# A nanobody against the helix and strand surface of a BLUF domain-containing protein

The surface that this nanobody covered on its target, a BLUF domain-containing protein, combined a helix bearing aromatic and aliphatic side chains with a proline-containing loop that ran into a short strand. Exposed backbone groups offered hydrogen bonds, and charged residues lay around them.

Target sequence: MFTFDTTSDPFLRMSLTGTVTEDDERSYLEALKQLSERQSPFGLISIIDIESGEVTHETRRAQNMWFKENRAHLAEVCFGLVRVRPKIDPEESDEAFIRAMPFPTRRVAREEDVLPILRDWLELYDNKRGQA

Starting nanobody sequence: QVQLQESGGGLVQPGGSLRLSCAASGTLFYSNLIGWYRQAPGKERELVASIRKGSRIRYAESVEGRFTISRDNVKNTLYLQMNSLKPEDTAMYYCRDVQRGSWGQGTQVTVSS

Predicted starting complex, target first:
Amino acid sequence: MFTFDTTSDPFLRMSLTGTVTEDDERSYLEALKQLSERQSPFGLISIIDIESGEVTHETRRAQNMWFKENRAHLAEVCFGLVRVRPKIDPEESDEAFIRAMPFPTRRVAREEDVLPILRDWLELYDNKRGQA
Amino acid sequence: QVQLQESGGGLVQPGGSLRLSCAASGTLFYSNLIGWYRQAPGKERELVASIRKGSRIRYAESVEGRFTISRDNVKNTLYLQMNSLKPEDTAMYYCRDVQRGSWGQGTQVTVSS
Repeated sequence: MFTFDTTSDPFLRMSLTGTVTEDDERSYLEALKQLSERQSPFGLISIIDIESGEVTHETRRAQNMWFKENRAHLAEVCFGLVRVRPKIDPEESDEAFIRAMPFPTRRVAREEDVLPILRDWLELYDNKRGQA
Repeated sequence: QVQLQESGGGLVQPGGSLRLSCAASGTLFYSNLIGWYRQAPGKERELVASIRKGSRIRYAESVEGRFTISRDNVKNTLYLQMNSLKPEDTAMYYCRDVQRGSWGQGTQVTVSS
């Protein structure tokens, strides 16, 4: 099941949980398109808790192409991404993912820890260099 | 959690200069959002300067033009060059990895004649 909740703008929430269907994958890609068309600042909450299967190779390819095409824009408008991972292995490194992202990113075990982090990042997002 | 160690604080006269350093330890330091904060006695902790990935830099209005933030990725070190210091710059200065939520222990800067 995929959900995209924009009711707490500029904090946008994506969730992919349980069994993932083809309709879920299409809705996910459509949500990515909405993010790339957005001109105002946003922070992203990502919740992934899939019980069965993985996203298809076709969907991963589309996601990767989308990110490559939109990397510079996302660097400008996304003030950060917090990933909810309920079972964080303390020995698993997140450093490769952090290096790949053009914006602040962090993972947490609990969803209630997300908004304080994103609010802190939003406060620092307003940067004079981006106005020159 | 990355450990952060500040140095370079001290006593200086008005108009003087100091350079603060922040060394990171532990795993390879890499952060998309890092900066300096300060807290004067009886006041709330406030942002001084930050660096966002892509070299986007923000300064507090009170220090712009006088302070310069920089980082050395080879030495894994964050710097704050403080010029034209004023008595109102007196505070405890903290290094922060904002992305990870880590704070240093602080270094005291005192500007007094």

At the start, the binder's CDR1 lay against the target loop around Pro104, CDR2 reached target Ala75 and Tyr125, and CDR3 spanned the target's strand at Thr105 and its helix at Trp121. All structures and shifts in binding described here were computed, and none was measured. Each design was made from the running best and compared with it, and residues are numbered sequentially along each chain, not by an antibody scheme.

## Design 1: Leu28Thr/Asn32Lys/Lys53Asn

Leu28Thr/Asn32Lys/Lys53Asn was predicted to improve binding over the starting nanobody, and became the running best. In CDR1, Lys32 kept the asparagine's hydrogen bond to the target backbone at Ile98, exchanged the one at Phe103 for Met101, and lay along Pro102, Phe103 and Pro104. In CDR2, Lys53 had bonded to the backbone of target Arg99 and Met101 while sitting near target Arg71. Asn53 bonded to the target backbone at Ala75 and Pro102 instead, plausibly relieving repulsion between like charges. Binder position 28 remained peripheral, and no single change could be credited.

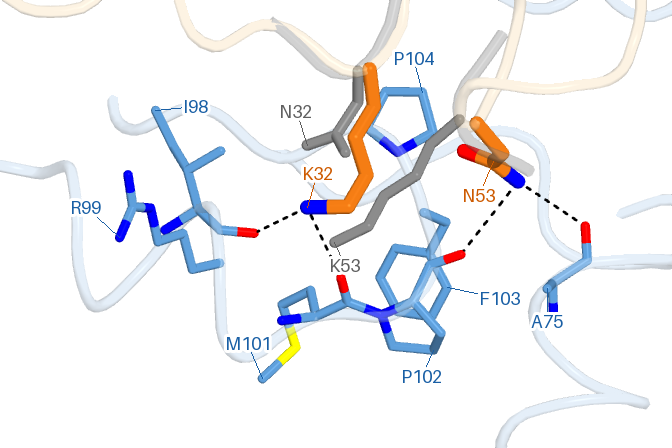
Asn32Lys and Lys53Asn, with old side chains in gray, new ones in orange, and target residues including Ala75, Met101 and Pro102 in blue. Only one of the repeated predictions is pictured each time, with dashes for its possible hydrogen bonds; the text follows the consensus of the predictions, so the two can differ.

## Design 2: Tyr59Phe/Arg96Gln/Gln99Tyr

With Tyr59Phe/Arg96Gln/Gln99Tyr, predicted affinity fell steeply. Binder Arg96 had formed a salt bridge with target Asp120, and binder Gln99 had nestled among target Pro104, Thr105 and Trp121, bonding to the Thr105 backbone. Binder Tyr59 had made no lasting contact. The variant could not be placed reliably, so the lost charge and added bulk were only possible causes.

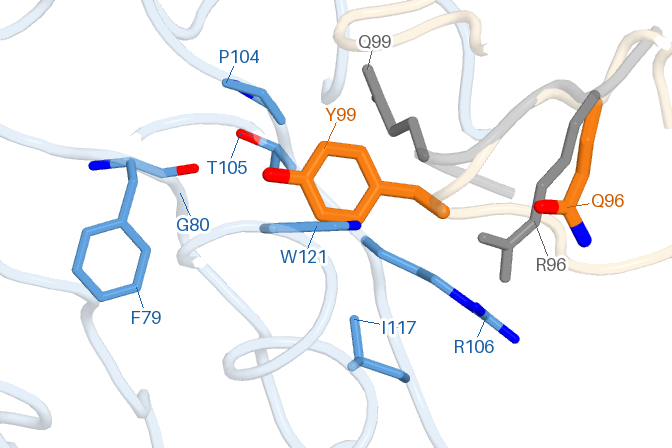
Gln99Tyr and Arg96Gln laid onto the earlier design's pose, near target Pro104, Thr105 and Trp121.

## Design 3: Arg52Gln/Asn53Asp

Arg52Gln/Asn53Asp was expected to reduce affinity. Both original CDR2 residues had hydrogen-bonded to the backbone of target Ala75. Gln52 rested against target Pro104 instead of Tyr125, and Asp53 only grazed target Pro102. Binder Arg56 picked up a bond to Ala75, apparently too little to compensate.

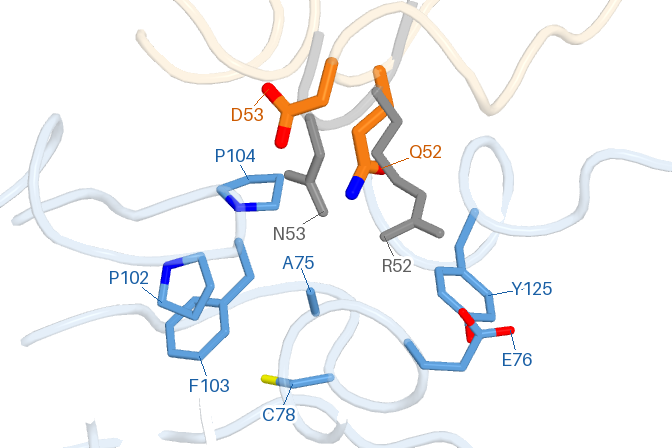
Arg52Gln and Asn53Asp beside target Ala75, Pro102, Pro104 and Tyr125.

## Design 4: Thr28Asp/Val98Asn

By the model, Thr28Asp/Val98Asn was much less likely to bind. Binder Val98 had leaned on target Leu124 while its backbone bonded to target Trp121, whereas Thr28 had merely brushed target Glu95. No dependable pose emerged. A polar amide may have suited the hydrophobic helix face poorly, and the aspartate may have been repelled by Glu95.

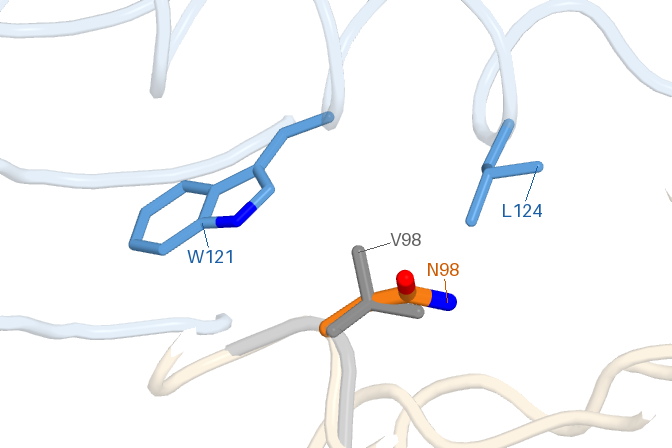
Val98Asn laid onto the earlier design's pose, beside target Trp121 and Leu124.

## Design 5: Leu33Ala

The single change Leu33Ala was predicted to impair binding severely. The CDR1 leucine had reached target Pro104, Trp121 and Leu124, but alanine only skimmed Pro104 and Leu124. Binder Gln99 also lost its hold on target Thr105 and Trp121, suggesting that the missing bulk loosened CDR3 as well.

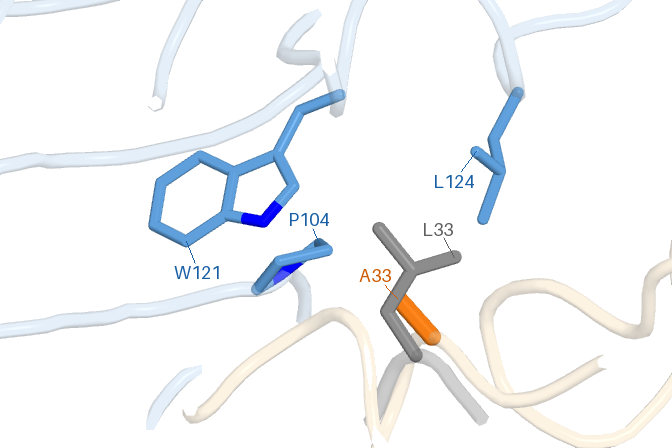
Leu33Ala facing target Pro104, Trp121 and Leu124.

## Design 6: Leu33Ala/Arg100Asp

Predicted affinity rose with Leu33Ala/Arg100Asp, and both changes were carried forward. Ala33 now sat against target Pro104, while binder Ser50 and Arg58 gained contact with target Leu124. Binder Lys32 moved a backbone bond from target Ile98 to Arg99. Asp100, like the arginine before it, bonded through its own backbone to target Arg106.

Only Arg100Asp separated this design from design 5, so it accounted for the recovery when Ala33 was present. Replacing a positive charge with a negative one near Arg106 was a plausible reason, although no salt bridge appeared. Whether Ala33 itself contributed remained unknown.

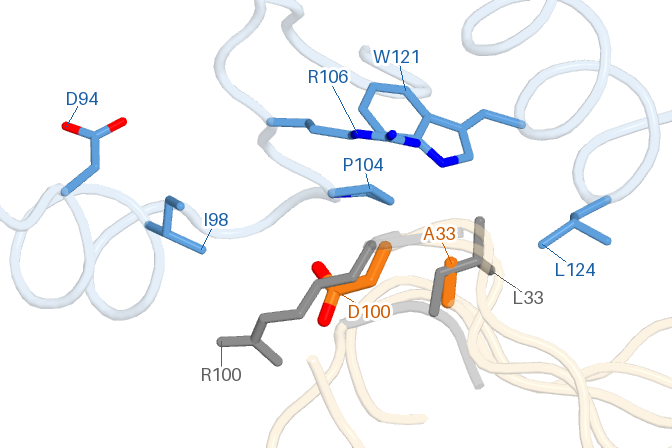
Leu33Ala and Arg100Asp with target Pro104, Arg106, Trp121 and Leu124.

## Design 7: Arg58Met/Asp100Asn

Arg58Met/Asp100Asn lowered predicted affinity. In CDR2, Arg58 had touched target Leu124 and hydrogen-bonded to target Asn127 and the Glu123 backbone. Methionine, lacking those donor groups, simply rested against Asn127. Asn100 lost the backbone bond to target Arg106, and either loss could have mattered.

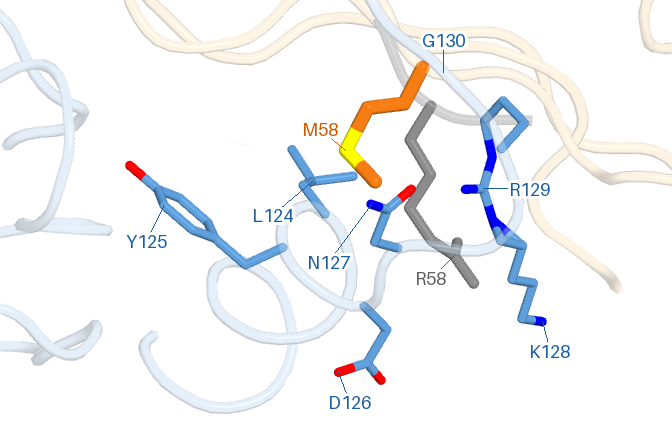
Arg58Met near target Leu124, Tyr125 and Asn127.

## Design 8: Tyr30Glu/Gln99Asn

Tyr30Glu/Gln99Asn was expected to reduce affinity greatly. Binder Tyr30 had lain against target Arg99, and Glu30 formed a salt bridge with it. Binder Asn99 kept the glutamine's contact with target Pro104 and added a bond to the Thr105 backbone. These seemingly favorable contacts did not explain the result.

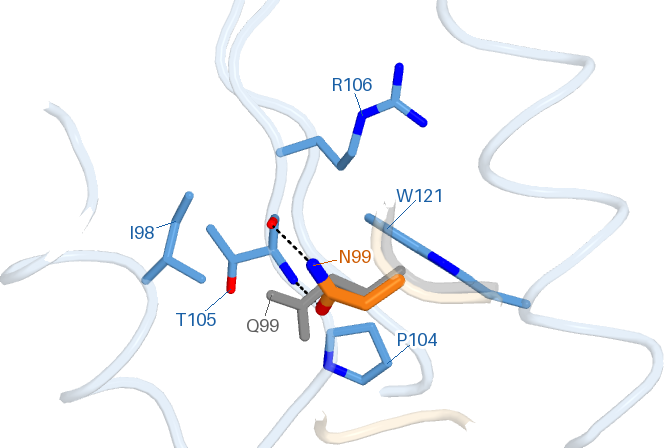
Gln99Asn beside target Pro104, Thr105 and Trp121.

## Design 9: Gln99Val

Gln99Val alone made the nanobody far less likely to bind, by the model. The CDR3 glutamine had touched target Pro104, and the variant's placement was too uncertain to interpret. Together with the designs carrying tyrosine or asparagine here, this suggested a need for glutamine's particular reach and shape, though only valine was tested in isolation.

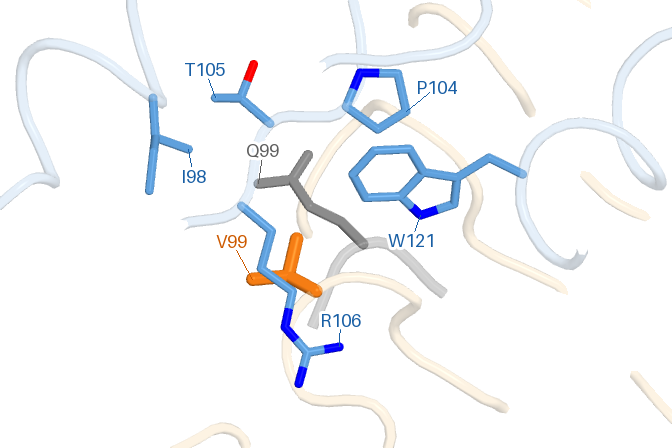
Gln99Val laid onto the earlier design's pose, near target Pro104, Thr105 and Trp121.

## Design 10: Val98Phe

A large fall in predicted affinity followed Val98Phe. The ring preserved valine's contacts with target Asp120 and Leu124 and added contact with Trp121, to which the backbone bond persisted. However, binder Leu47 and Ser50 came away from target Leu124, and binder Arg58 shifted its bond from the Glu123 backbone to that of Leu124. The larger side chain may have disturbed its neighbors' fit against the helix.

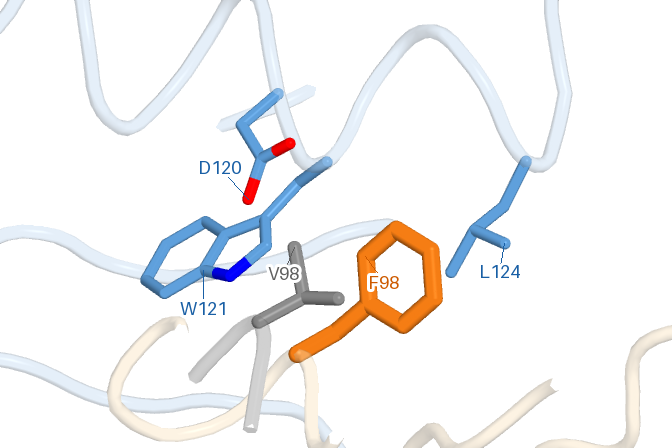
Val98Phe against target Asp120, Trp121 and Leu124.

## Design 11: Arg52Ile

Arg52Ile was expected to enhance affinity and entered the running best. Arginine had touched target Leu124 and Tyr125, and isoleucine reached Pro104 and Trp121 as well. Binder Val98 gained contact with target Trp121, while binder Arg56 traded its salt bridge with target Glu76 for contact with Tyr125 and a bond to its backbone. A branched hydrocarbon probably suited this nonpolar patch, part of which binder Leu33 had once covered.

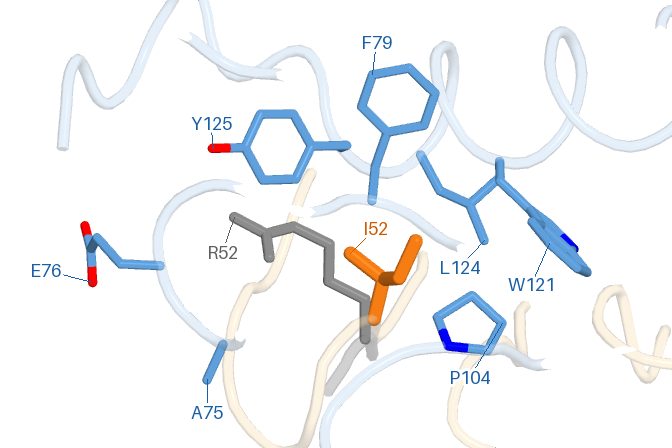
Arg52Ile among target Pro104, Trp121, Leu124 and Tyr125.

## Design 12: Asn53Arg/Val98Ile

Asn53Arg/Val98Ile was predicted to impair binding markedly. Arg53 retained the bonds that asparagine now made to the target backbone at Ala75 and Cys78, but leaned on Tyr125 rather than Phe103. Ile98 kept its backbone bond and its contact with target Leu124, yet no longer fitted against Asp120 or Trp121. Binder Ala33, Ser50 and Ile52 also lost contacts, hinting that extra bulk at one or both sites unsettled the central patch.

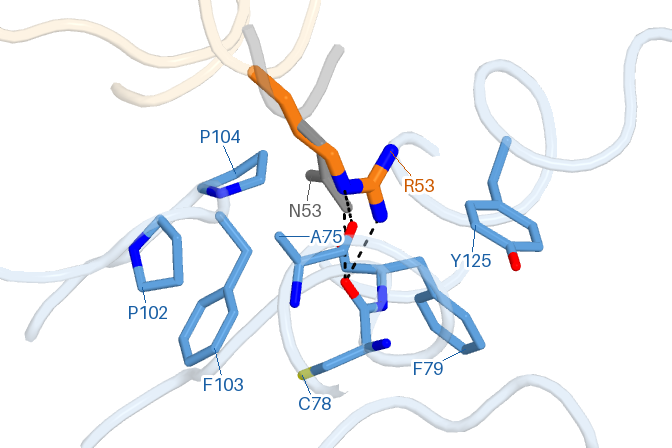
Asn53Arg with target Ala75, Cys78, Phe103 and Tyr125.

## Design 13: Phe29Ser/Tyr30Gly

Phe29Ser/Tyr30Gly left predicted affinity essentially unchanged and was not retained. Neither residue at binder position 29 engaged the target consistently, and Gly30 gave up the tyrosine's contact with target Arg99. These CDR1 rings therefore seemed to contribute little.

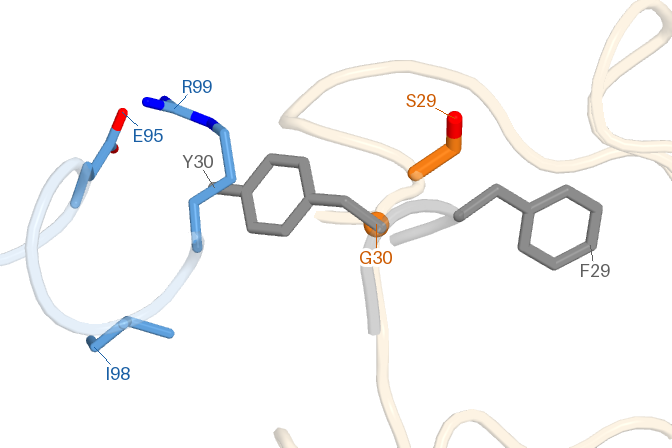
Tyr30Gly and Phe29Ser near target Glu95, Ile98 and Arg99.

## Design 14: Ile34Gln/Ile52Ala/Asp100Glu

Predicted affinity fell with Ile34Gln/Ile52Ala/Asp100Glu. Of the isoleucine's target partners, Ala52 kept only Leu124, and binder Val98 lost its close fit against target Trp121. Glu100 preserved the backbone bond to target Arg106, while binder position 34 lost a marginal touch on Leu124. Reduced hydrophobic coverage was a likely cause, but was not isolated.

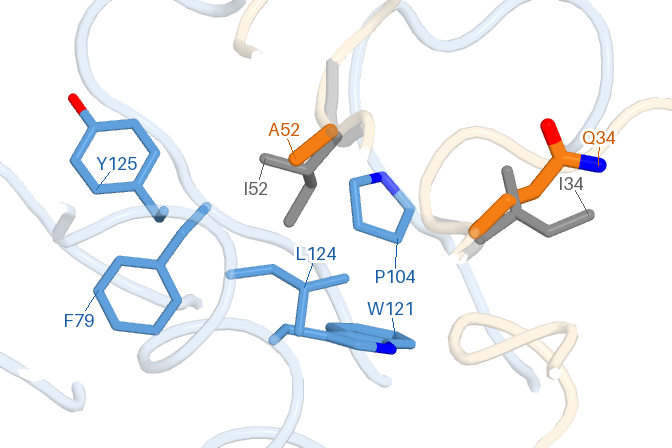
Ile52Ala and Ile34Gln with target Pro104, Trp121, Leu124 and Tyr125.

## Design 15: Lys32Asn/Asn53Lys/Val98Ile

The model made Lys32Asn/Asn53Lys/Val98Ile much less likely to bind. Binder Lys32 and Asn53 had bonded to the target backbone, and Val98 had fitted against the target helix, but no trustworthy arrangement was found for their replacements. Restoring these starting residues could not be separated from introducing Ile98, which design 12 had also carried.

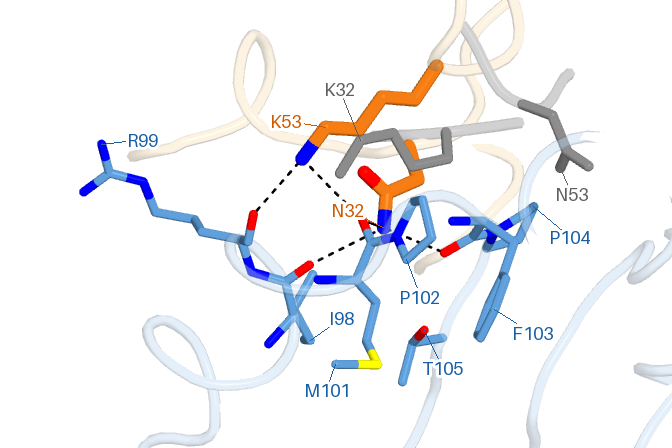
Lys32Asn and Asn53Lys laid onto the earlier design's pose, near target Arg99, Met101 and Phe103.

## Design 16: Asn53Asp/Gly54Ala

Asn53Asp/Gly54Ala was expected to reduce affinity sharply. Asp53 lost the bonds to target Ala75 and Cys78 and the contact with Phe103, only grazing Pro102, as in design 3. Aspartate cannot donate side-chain hydrogen bonds to backbone carbonyls, which may explain both results. Ala54 lost glycine's faint contact with target Pro102 and could also have strained CDR2.

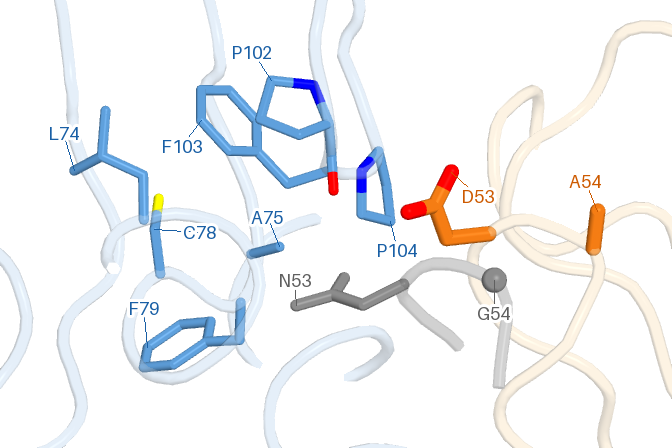
Asn53Asp and Gly54Ala beside target Ala75, Cys78, Pro102 and Phe103.

## The resulting nanobody: Leu28Thr/Asn32Lys/Leu33Ala/Arg52Ile/Lys53Asn/Arg100Asp

Design 11 was the best overall. It was predicted to bind far better than the starting nanobody, and its interface was modelled with confidence.

Final sequence: QVQLQESGGGLVQPGGSLRLSCAASGTTFYSKAIGWYRQAPGKERELVASIINGSRIRYAESVEGRFTISRDNVKNTLYLQMNSLKPEDTAMYYCRDVQDGSWGQGTQVTVSS

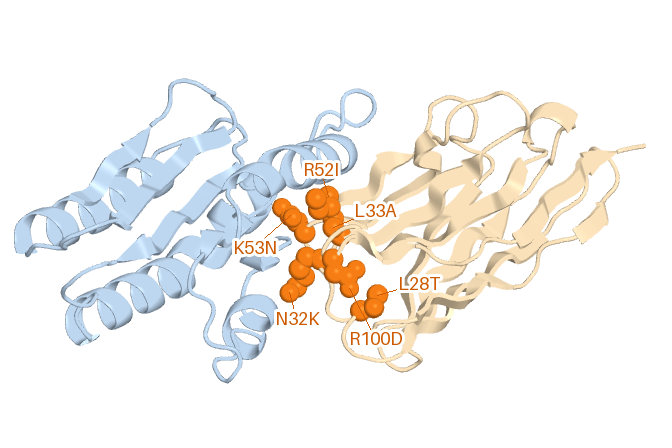
The whole final complex, with the target in pale blue, the binder in pale orange, and side chains that differ from the start as orange spheres.

## What this target wanted from a binder

The predictions favored closely fitted nonpolar side chains over target Pro104, Trp121, Leu124 and Tyr125. Binder Ile52 and Val98 supplied them, supported by Ala33, Leu47 and Ser50. Around this center, the favored design addressed exposed target backbone with hydrogen-bond donors at binder Lys32, Asn53, Arg56, Arg58 and Gln99. It also placed binder Asp100 near target Arg106, and paired binder Arg96 and Glu61 with target Asp120 and Arg129, respectively. The rings at binder positions 29 and 30 appeared dispensable.

The clearest binder changes to avoid, by prediction, were Val98Phe, Gln99Val, and Leu33Ala without Arg100Asp. Combined changes argued more tentatively against a charged residue at binder position 53, alanine or glutamine at 52, other replacements at 98 and 99, and removal of Arg58 or Arg96. Added contact at one position was a poor guide to predicted affinity when neighboring residues lost their fit.